# Nanobody substitutions against [ribosomal protein bS18]-alanine N-acetyltransferase

Target, [ribosomal protein bS18]-alanine N-acetyltransferase from Gammaproteobacteria: MSVERLSHEALDRVLALEAESSPYCWSRADWQSSLKSDDCFELLNEGQTMAVVAFSVVFDEANLLNIAVPVQAQRRGYARQLLQYCLNHYANNGIKHCFLEVRRSNAAAIALYEKLGFSVIGERKNYYPVTGGREDALVYICRLQQGESEDA

Starting nanobody, numbered sequentially along the chain: QVQLVESGGGLVQAGGSLRLSCAASGFTDRINAMAWFRRAPGKEREFVAAIRSLDDITYYADSVKGRFTISRDHAKNTVSLQMNSLRPEDTAVYYCAASNNFLANLSRPEDYDYWGQGTRVTVSA

Computed backbone of the complex, before any changes:
């Protein structure tokens, strides 16, 4: 198990991976832009990608923009593992907060984020389009702490 | 959907002050951040300052810290940029921008959904 940074050369691989993992995929342009300008990582197991993630980092904040797990790797804790690695990485590099938005209906993702230490701080009514209408987004924060020392 | 209108640009001598204002209209209830960017002749648009709607936290480019102050009037959906101790290198067209995306990178122009037409600021030596 290792975590590696994705480069712009991973574009086709990441697009193929996400196309099988979510009905709400990023476009090619979104991934191309993110691979160029954002913090993008993959979790590798024996040379195979088990999860990918994109974060935007600015000032002392990280924003989780997207996360995907290929179908054959889902429900094996890979998303949790990759996210925990990234949160620890950011905590050790001066990032104080991580934010995300999630669909209210995405109970599995919400459960994952809460286990990782995220808590809800707000909502955006009717933010996401869905079949037959719109859906609320929940806004979550994780407050990051360095290492094992409370005074570090 | 959202329209942004800047005002307050003009000609000012070095060391002077100027206050820019940006009024947002339309479907403004989804705006999560507002910002000022600027473009000097022959250069790309660069970040100046931003303010988040949720917590009013402000951010500044290093080149303007201590001289510029961004502030917001929530009731009027107006953002202002108070520019003090102006220098000739602050000469630019200043653009107001707004984003509907809570997770926008506040320093990146491509993360903003709406843009004003700009207001020119000229700082003479």
């Amino acid at each position: 198990m290792s975590v590696e940074r994705l480069s712009h050369e991973a574009l086709d691989r990441v697009l193929a991976l996400e196309a099988e993992s979510s009905p709400y995929c990023w476009s090619r342009a979104d991934w191309q832009s993110s691979l160029k300008s954002d913090d993008c990582f993959e979790l590798l197991n024996e040379g195979q990608t088990m999860a990918v993630v994109a974060f935007s980092v600015v000032f002392d904040e990280a924003n989780l923009l997207n996360i995907a797990v290929p179908v054959q790797a889902q429900r094996r804790g890979y998303a949790r593992q990759l996210l925990q690695y990234c949160l620890n990485h950011y905590a050790n590099n001066g990032i104080k907060h991580c934010f995300l938005e999630v669909r209210r209906s995405n109970a599995a993702a919400i459960a994952l984020y809460e286990k990782l230490g995220f808590s809800v701080i707000g909502e955006r009514k009717n933010y996401y389009p869905v079949t037959g209408g719109r859906e609320d987004a929940l806004v979550y924060i994780c407050r990051l702490q360095q290492g094992e020392s409370e005074d570090a | 959907q959202v329209q942004l209108v800047e005002s307050g640009g003009g000609l000012v001598q070095a060391g002077g002050s100027l206050r820019l204002s940006c009024a947002a209209s339309g479907f403004t209830d989804r705006i999560n951040a507002m910002a000022w960017f600027r473009r000097a002749p022959g250069k790309e648009r660069e970040f100046v300052a931003a303010i988040r709607s949720l917590d009013d936290i402000t951010y500044y480019a290093d080149s303007v810290k201590g001289r510029f102050t961004i502030s917001r009037d929530h009731a009027k959906n107006t953002v202002s940029l108070q520019m003090n101790s102006l220098r000739p290198e602050d000469t630019a067209v200043y653009y107001c921008a707004a984003s509907n995306n809570f997770l926008a990178n506040l320093s990146r122009p491509e993360d903003y959904d709406y843009w004003g037409q700009g207001t020119r600021v000229t700082v003479s030596a």

All structures and effects here are computed, not measured, with each effect resting on how a model scores the predicted interface.

## CDR2 and CDR3 side chains

Problem 1. What does R52F, in the binder's CDR2, do to the starting design?

Solution. It is predicted to impair binding. Binder R52 forms a salt bridge with target E61, which phenylalanine cannot make, and the variant has no reliable pose. The starting design remains the parent, the best design so far.

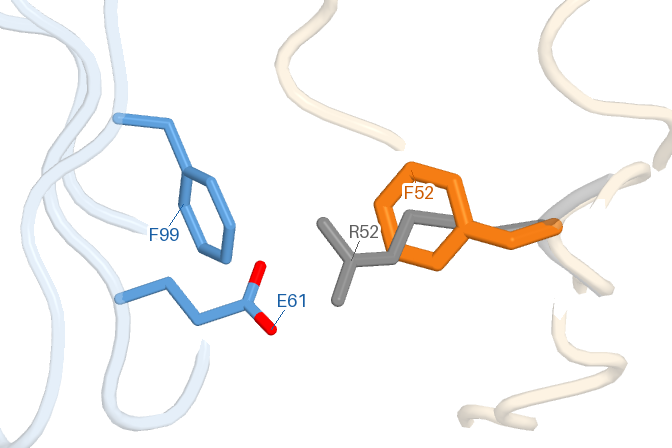
R52F overlaid on the parent's pose, with the old side chain gray, the new one orange, and target E61 and F99 blue. The close-ups each come from a single predicted structure, whose polar contacts are dashed; the discussion ignores those that don't recur across predictions.

Problem 2. How does S107V in CDR3 fare?

Solution. Predicted binding is much stronger. Serine only grazes target V58, whereas valine packs against V58 and F59. A nonpolar side chain probably suits this hydrophobic patch, outweighing binder F102's lost contact with target E101. S107V is carried forward.

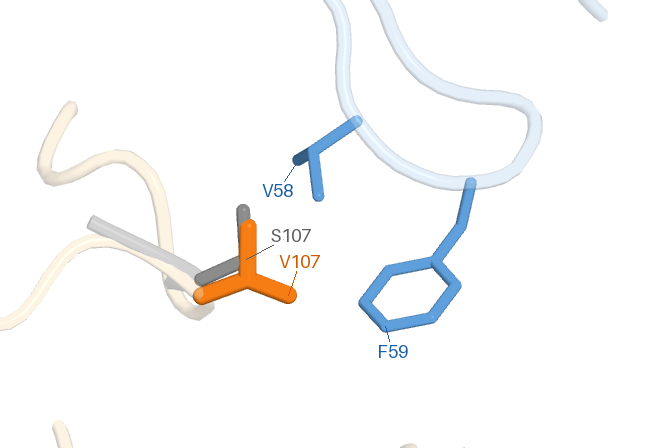
S107V beside target V58 and F59.

Problem 3. What follows from R108N in CDR3?

Solution. The variant is inferior by the score and is dropped. Arginine lies against target S37, hydrogen-bonds to its backbone and pairs with D38. The shorter, neutral asparagine holds no lasting contact, and binder N105 also lets go of target S56 and V58.

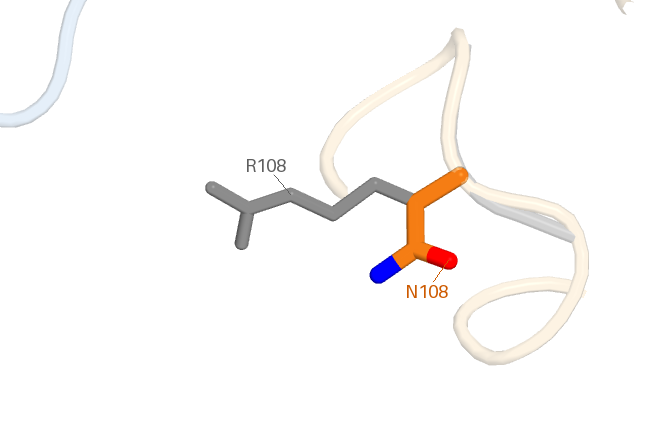
R108N, with the parent overlaid on the new pose and no target residue close enough to show.

## Around target R124

Problem 4. What is the effect of N32A in CDR1?

Solution. It is predicted to improve binding and joins the parent. Both side chains only brush target R124, but with alanine, binder F102 regains its packing on target E101. A small residue here may let the neighboring loop settle.

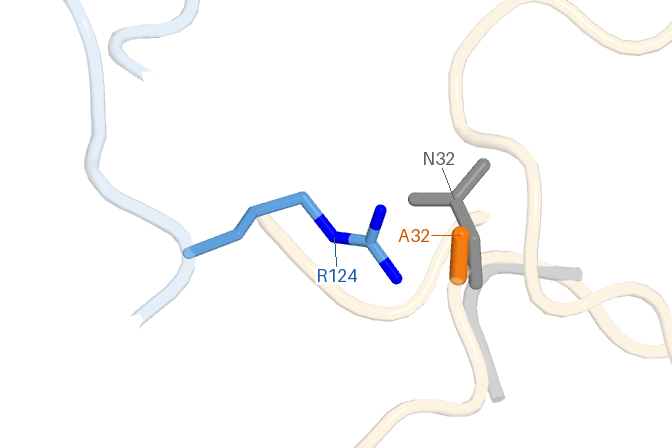
N32A near target R124.

Problem 5. How does N100T in CDR3 compare with the parent?

Solution. It is far inferior by the score. The backbone hydrogen bond from position 100 to target R124 disappears and the pose shifts, perhaps because a β-branched residue strains the loop. Binder R30, F102 and L103 lose contacts with target R124, E101 and L65, respectively. New contacts with target R143 and D60 do not compensate.

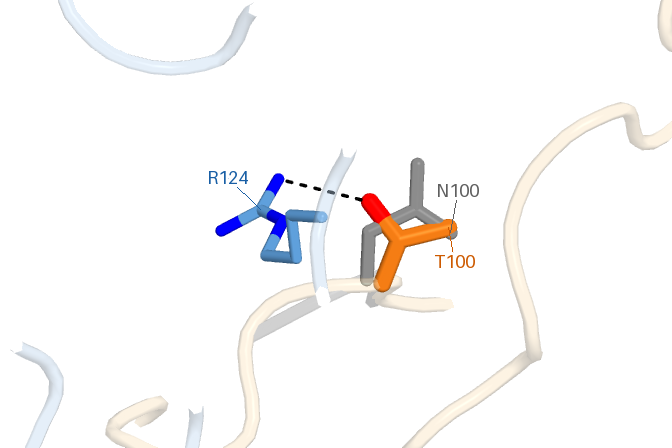
N100T near target R124, with the parent overlaid on the new pose.

## Charged residues of the target

Problem 6. What happens with R108G in CDR3?

Solution. Predicted binding is much weaker, and the binder cannot be placed with confidence. Glycine has no side chain to replace arginine's contacts with target S37 and D38, and it may also loosen the loop.

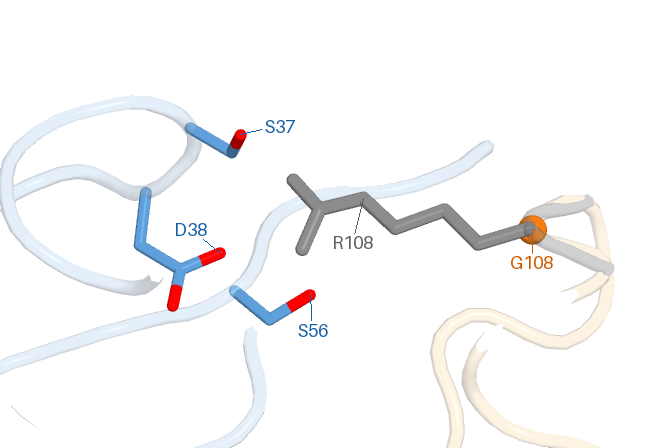
R108G overlaid on the parent's pose, with target S37, D38 and S56.

Problem 7. What does R52M do in CDR2?

Solution. It is predicted to impair binding severely, leaving no dependable pose. In this parent, R52 pairs with target E61 and rests against F99. Methionine is long and flexible but uncharged, which suggests that shape alone is insufficient.

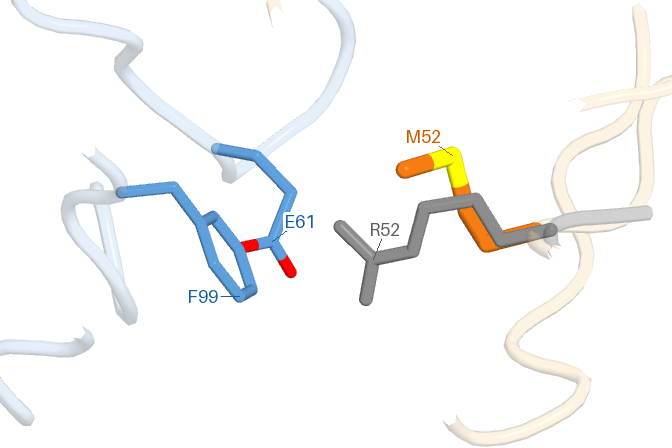
R52M with target E61 and F99.

Problem 8. How does A32E in CDR1 rank?

Solution. Predicted binding is weaker. Despite its complementary charge, glutamate merely skims target R124, as alanine does, and binder R30 loses its backbone hydrogen bond to that residue. The added size may displace CDR1.

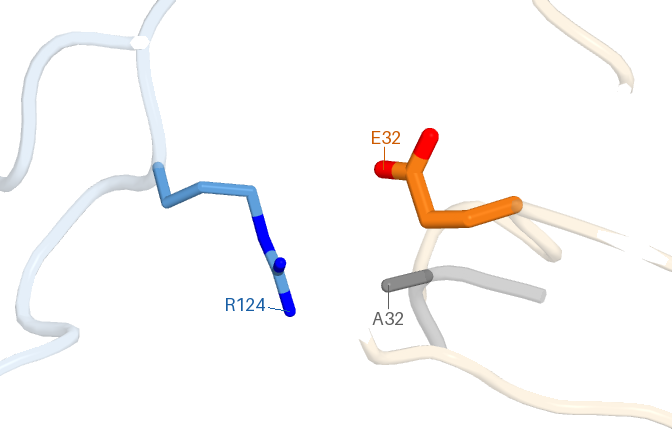
A32E beside target R124.

Problem 9. What comes of R52V in CDR2?

Solution. By the score, it is far inferior, and its pose is uncertain. Valine cannot form the salt bridge to target E61 and is probably too short to reach F99.

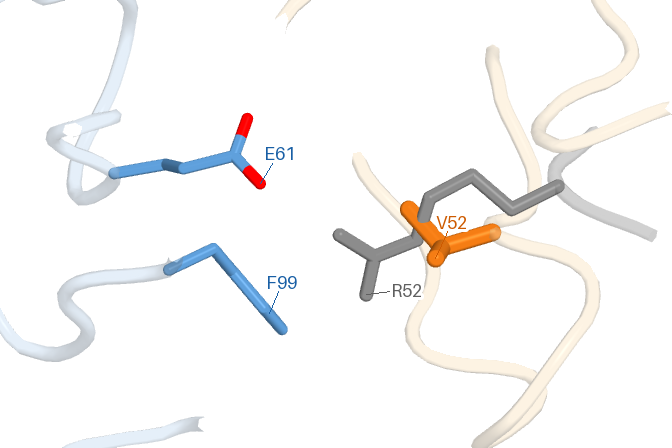
R52V with target E61 and F99.

## CDR1 and CDR3 along the target's strands

Problem 10. What does A32Y in CDR1 change?

Solution. Predicted binding becomes much weaker. Tyrosine packs against target R124, which alanine hardly reaches, but binder R30 loses its backbone bond there. Binder F102 and L103 also come away from target E101 and L65. The ring seems to gain its contact by crowding out others.

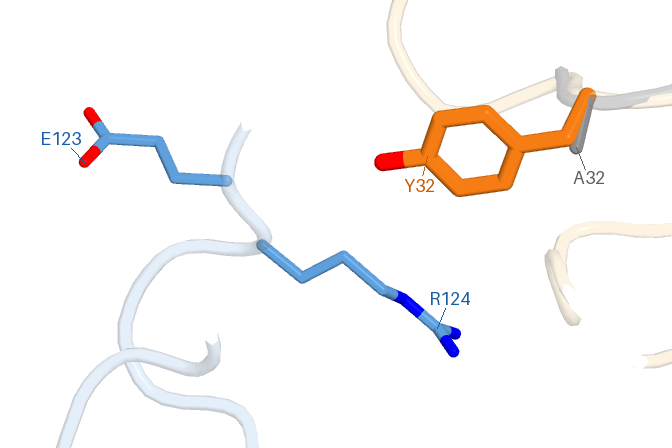
A32Y near target E123 and R124, with the parent overlaid on the new pose.

Problem 11. How does N100W in CDR3 fare?

Solution. Predicted binding is essentially unchanged, so the parent stays. Tryptophan keeps the backbone hydrogen bond to target R124 and adds packing against Y127, with no evident benefit.

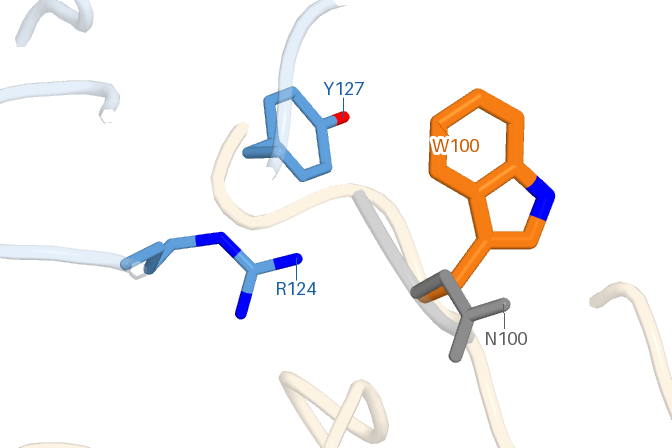
N100W with target R124 and Y127.

Problem 12. What about N100Y at the same position?

Solution. It is about level with the parent by the score and is not adopted. The backbone bond to target R124 again survives. Taken with threonine and tryptophan, this suggests that the bond matters more than side-chain size.

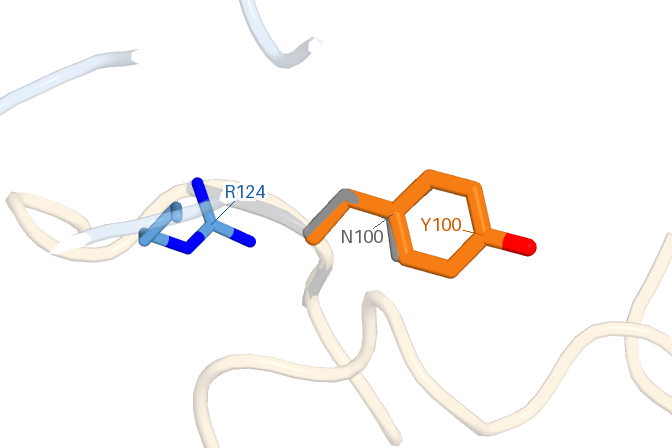
N100Y beside target R124.

Problem 13. What is the effect of A32I in CDR1?

Solution. It is predicted to impair binding greatly. Isoleucine turns a glancing contact with target R124 into packing, and no loss appears elsewhere, so the contacts do not explain the result. Limited room is plausible, since alanine outranks every larger residue tried here.

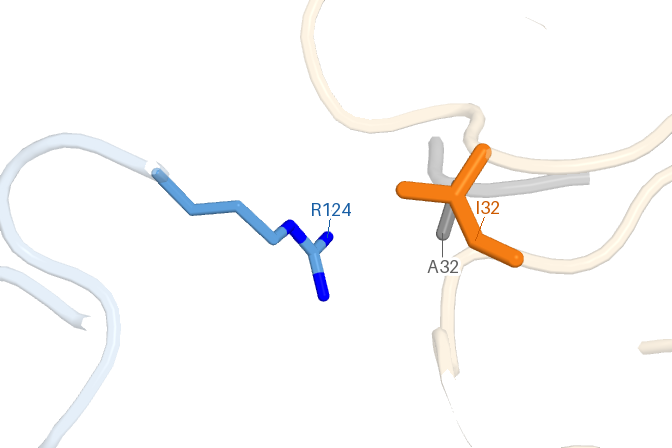
A32I beside target R124.

Problem 14. How does F102Y in CDR3 compare with the parent?

Solution. It is inferior by the score. The ring still meets target F99 and V139 but trades E101 for I121. Binder R30 and N100 lose their backbone bonds to target R124, and binder L103 leaves target L65. Fitting the hydroxyl apparently costs more than is returned by new polar contacts from binder D55, Y59 and N101 to target R143, D60 and R124.

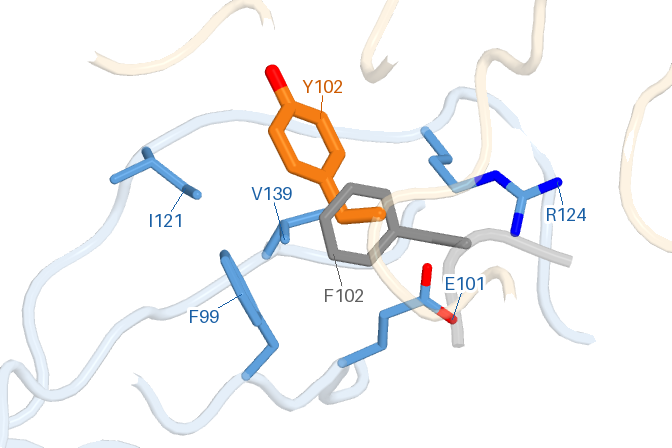
F102Y among target F99, E101, I121, R124 and V139.

## The CDR2 face and the middle of CDR3

Problem 15. What does I57K do in CDR2?

Solution. Predicted binding is stronger, and this variant becomes the parent. Isoleucine has no persistent contact with the target, while lysine forms a salt bridge with E61. That acidic residue appears able to take a positive partner alongside binder R52.

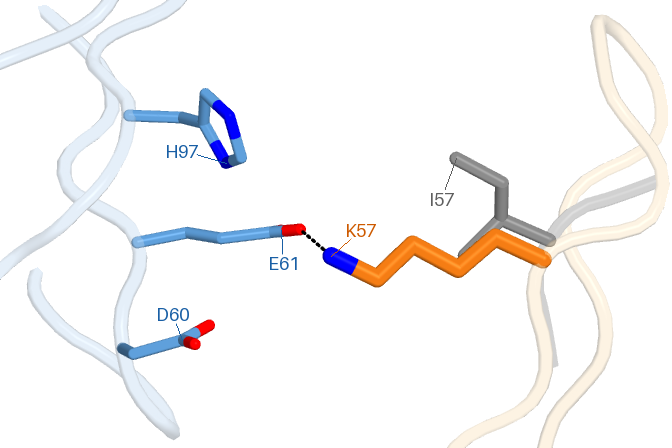
I57K with target D60, E61 and H97.

Problem 16. What follows from L54R in CDR2?

Solution. The substitution is predicted to impair binding sharply, and no trustworthy pose emerges. Leucine sits against target I121 and V139, a hydrophobic surface that probably accommodates a long, charged side chain poorly.

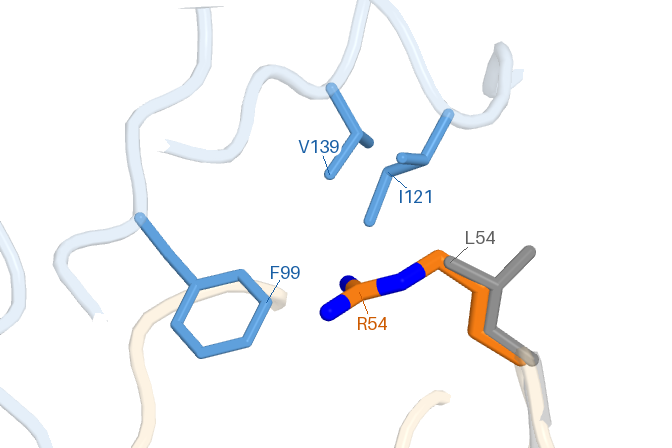
L54R overlaid on the parent's pose, with target F99, I121 and V139.

Problem 17. How does N105Q in CDR3 rank?

Solution. It is far inferior by the score. Asparagine hydrogen-bonds to target S56 and packs against V58, whereas glutamine only brushes S56 and V57. Binder L103 loses its backbone bond to target N63, and binder R108 its hold on target S37. One extra methylene seems to misplace the amide and disturb the loop on both sides.

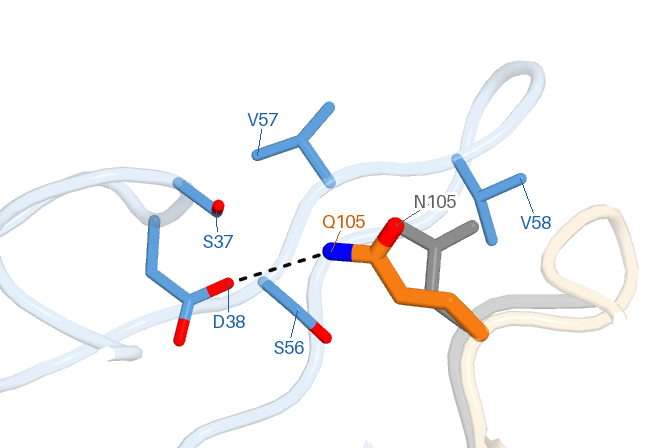
N105Q with target S37, D38, S56, V57 and V58.

## The whole interface

The best design overall is N32A+I57K+S107V. Its predicted binding is much stronger than that of the starting design, and its interface is modelled with confidence.

Final sequence: QVQLVESGGGLVQAGGSLRLSCAASGFTDRIAAMAWFRRAPGKEREFVAAIRSLDDKTYYADSVKGRFTISRDHAKNTVSLQMNSLRPEDTAVYYCAASNNFLANLVRPEDYDYWGQGTRVTVSA

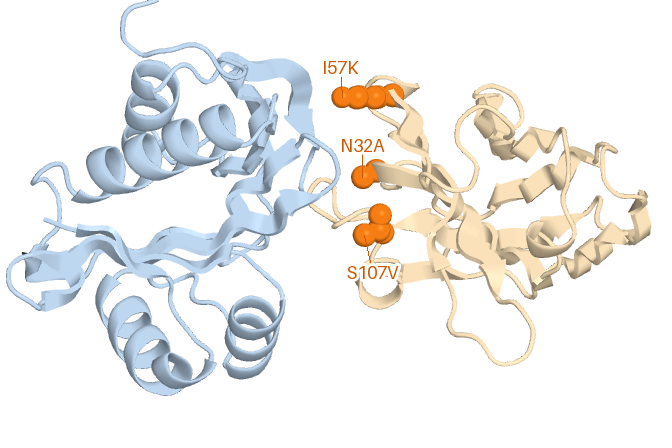
The final complex, with the target pale blue, the binder pale orange and the N32A+I57K+S107V side chains as orange spheres.

The predictions favor positive side chains opposite the target's acidic residues: binder R52 and K57 at target E61, and binder R108 at target D38. On the hydrophobic patches they favor nonpolar ones: binder V107 on target V58 and F59, binder L54 on target I121 and V139, and binder F102 on target F99 and V139. Binder F47, Y59 and L103 also supply packing, though no trial varies them.

Elsewhere, fit appears decisive. The predictions favor a small residue at binder position 32, asparagine over glutamine at 105, and a residue at 100 that preserves the backbone bond to target R124, as N, W and Y do.

They disfavor removing the charge at binder position 52 or 108, placing arginine at 54 or threonine at 100, adding a hydroxyl at 102, and enlarging position 32, even when the larger side chain makes a contact of its own.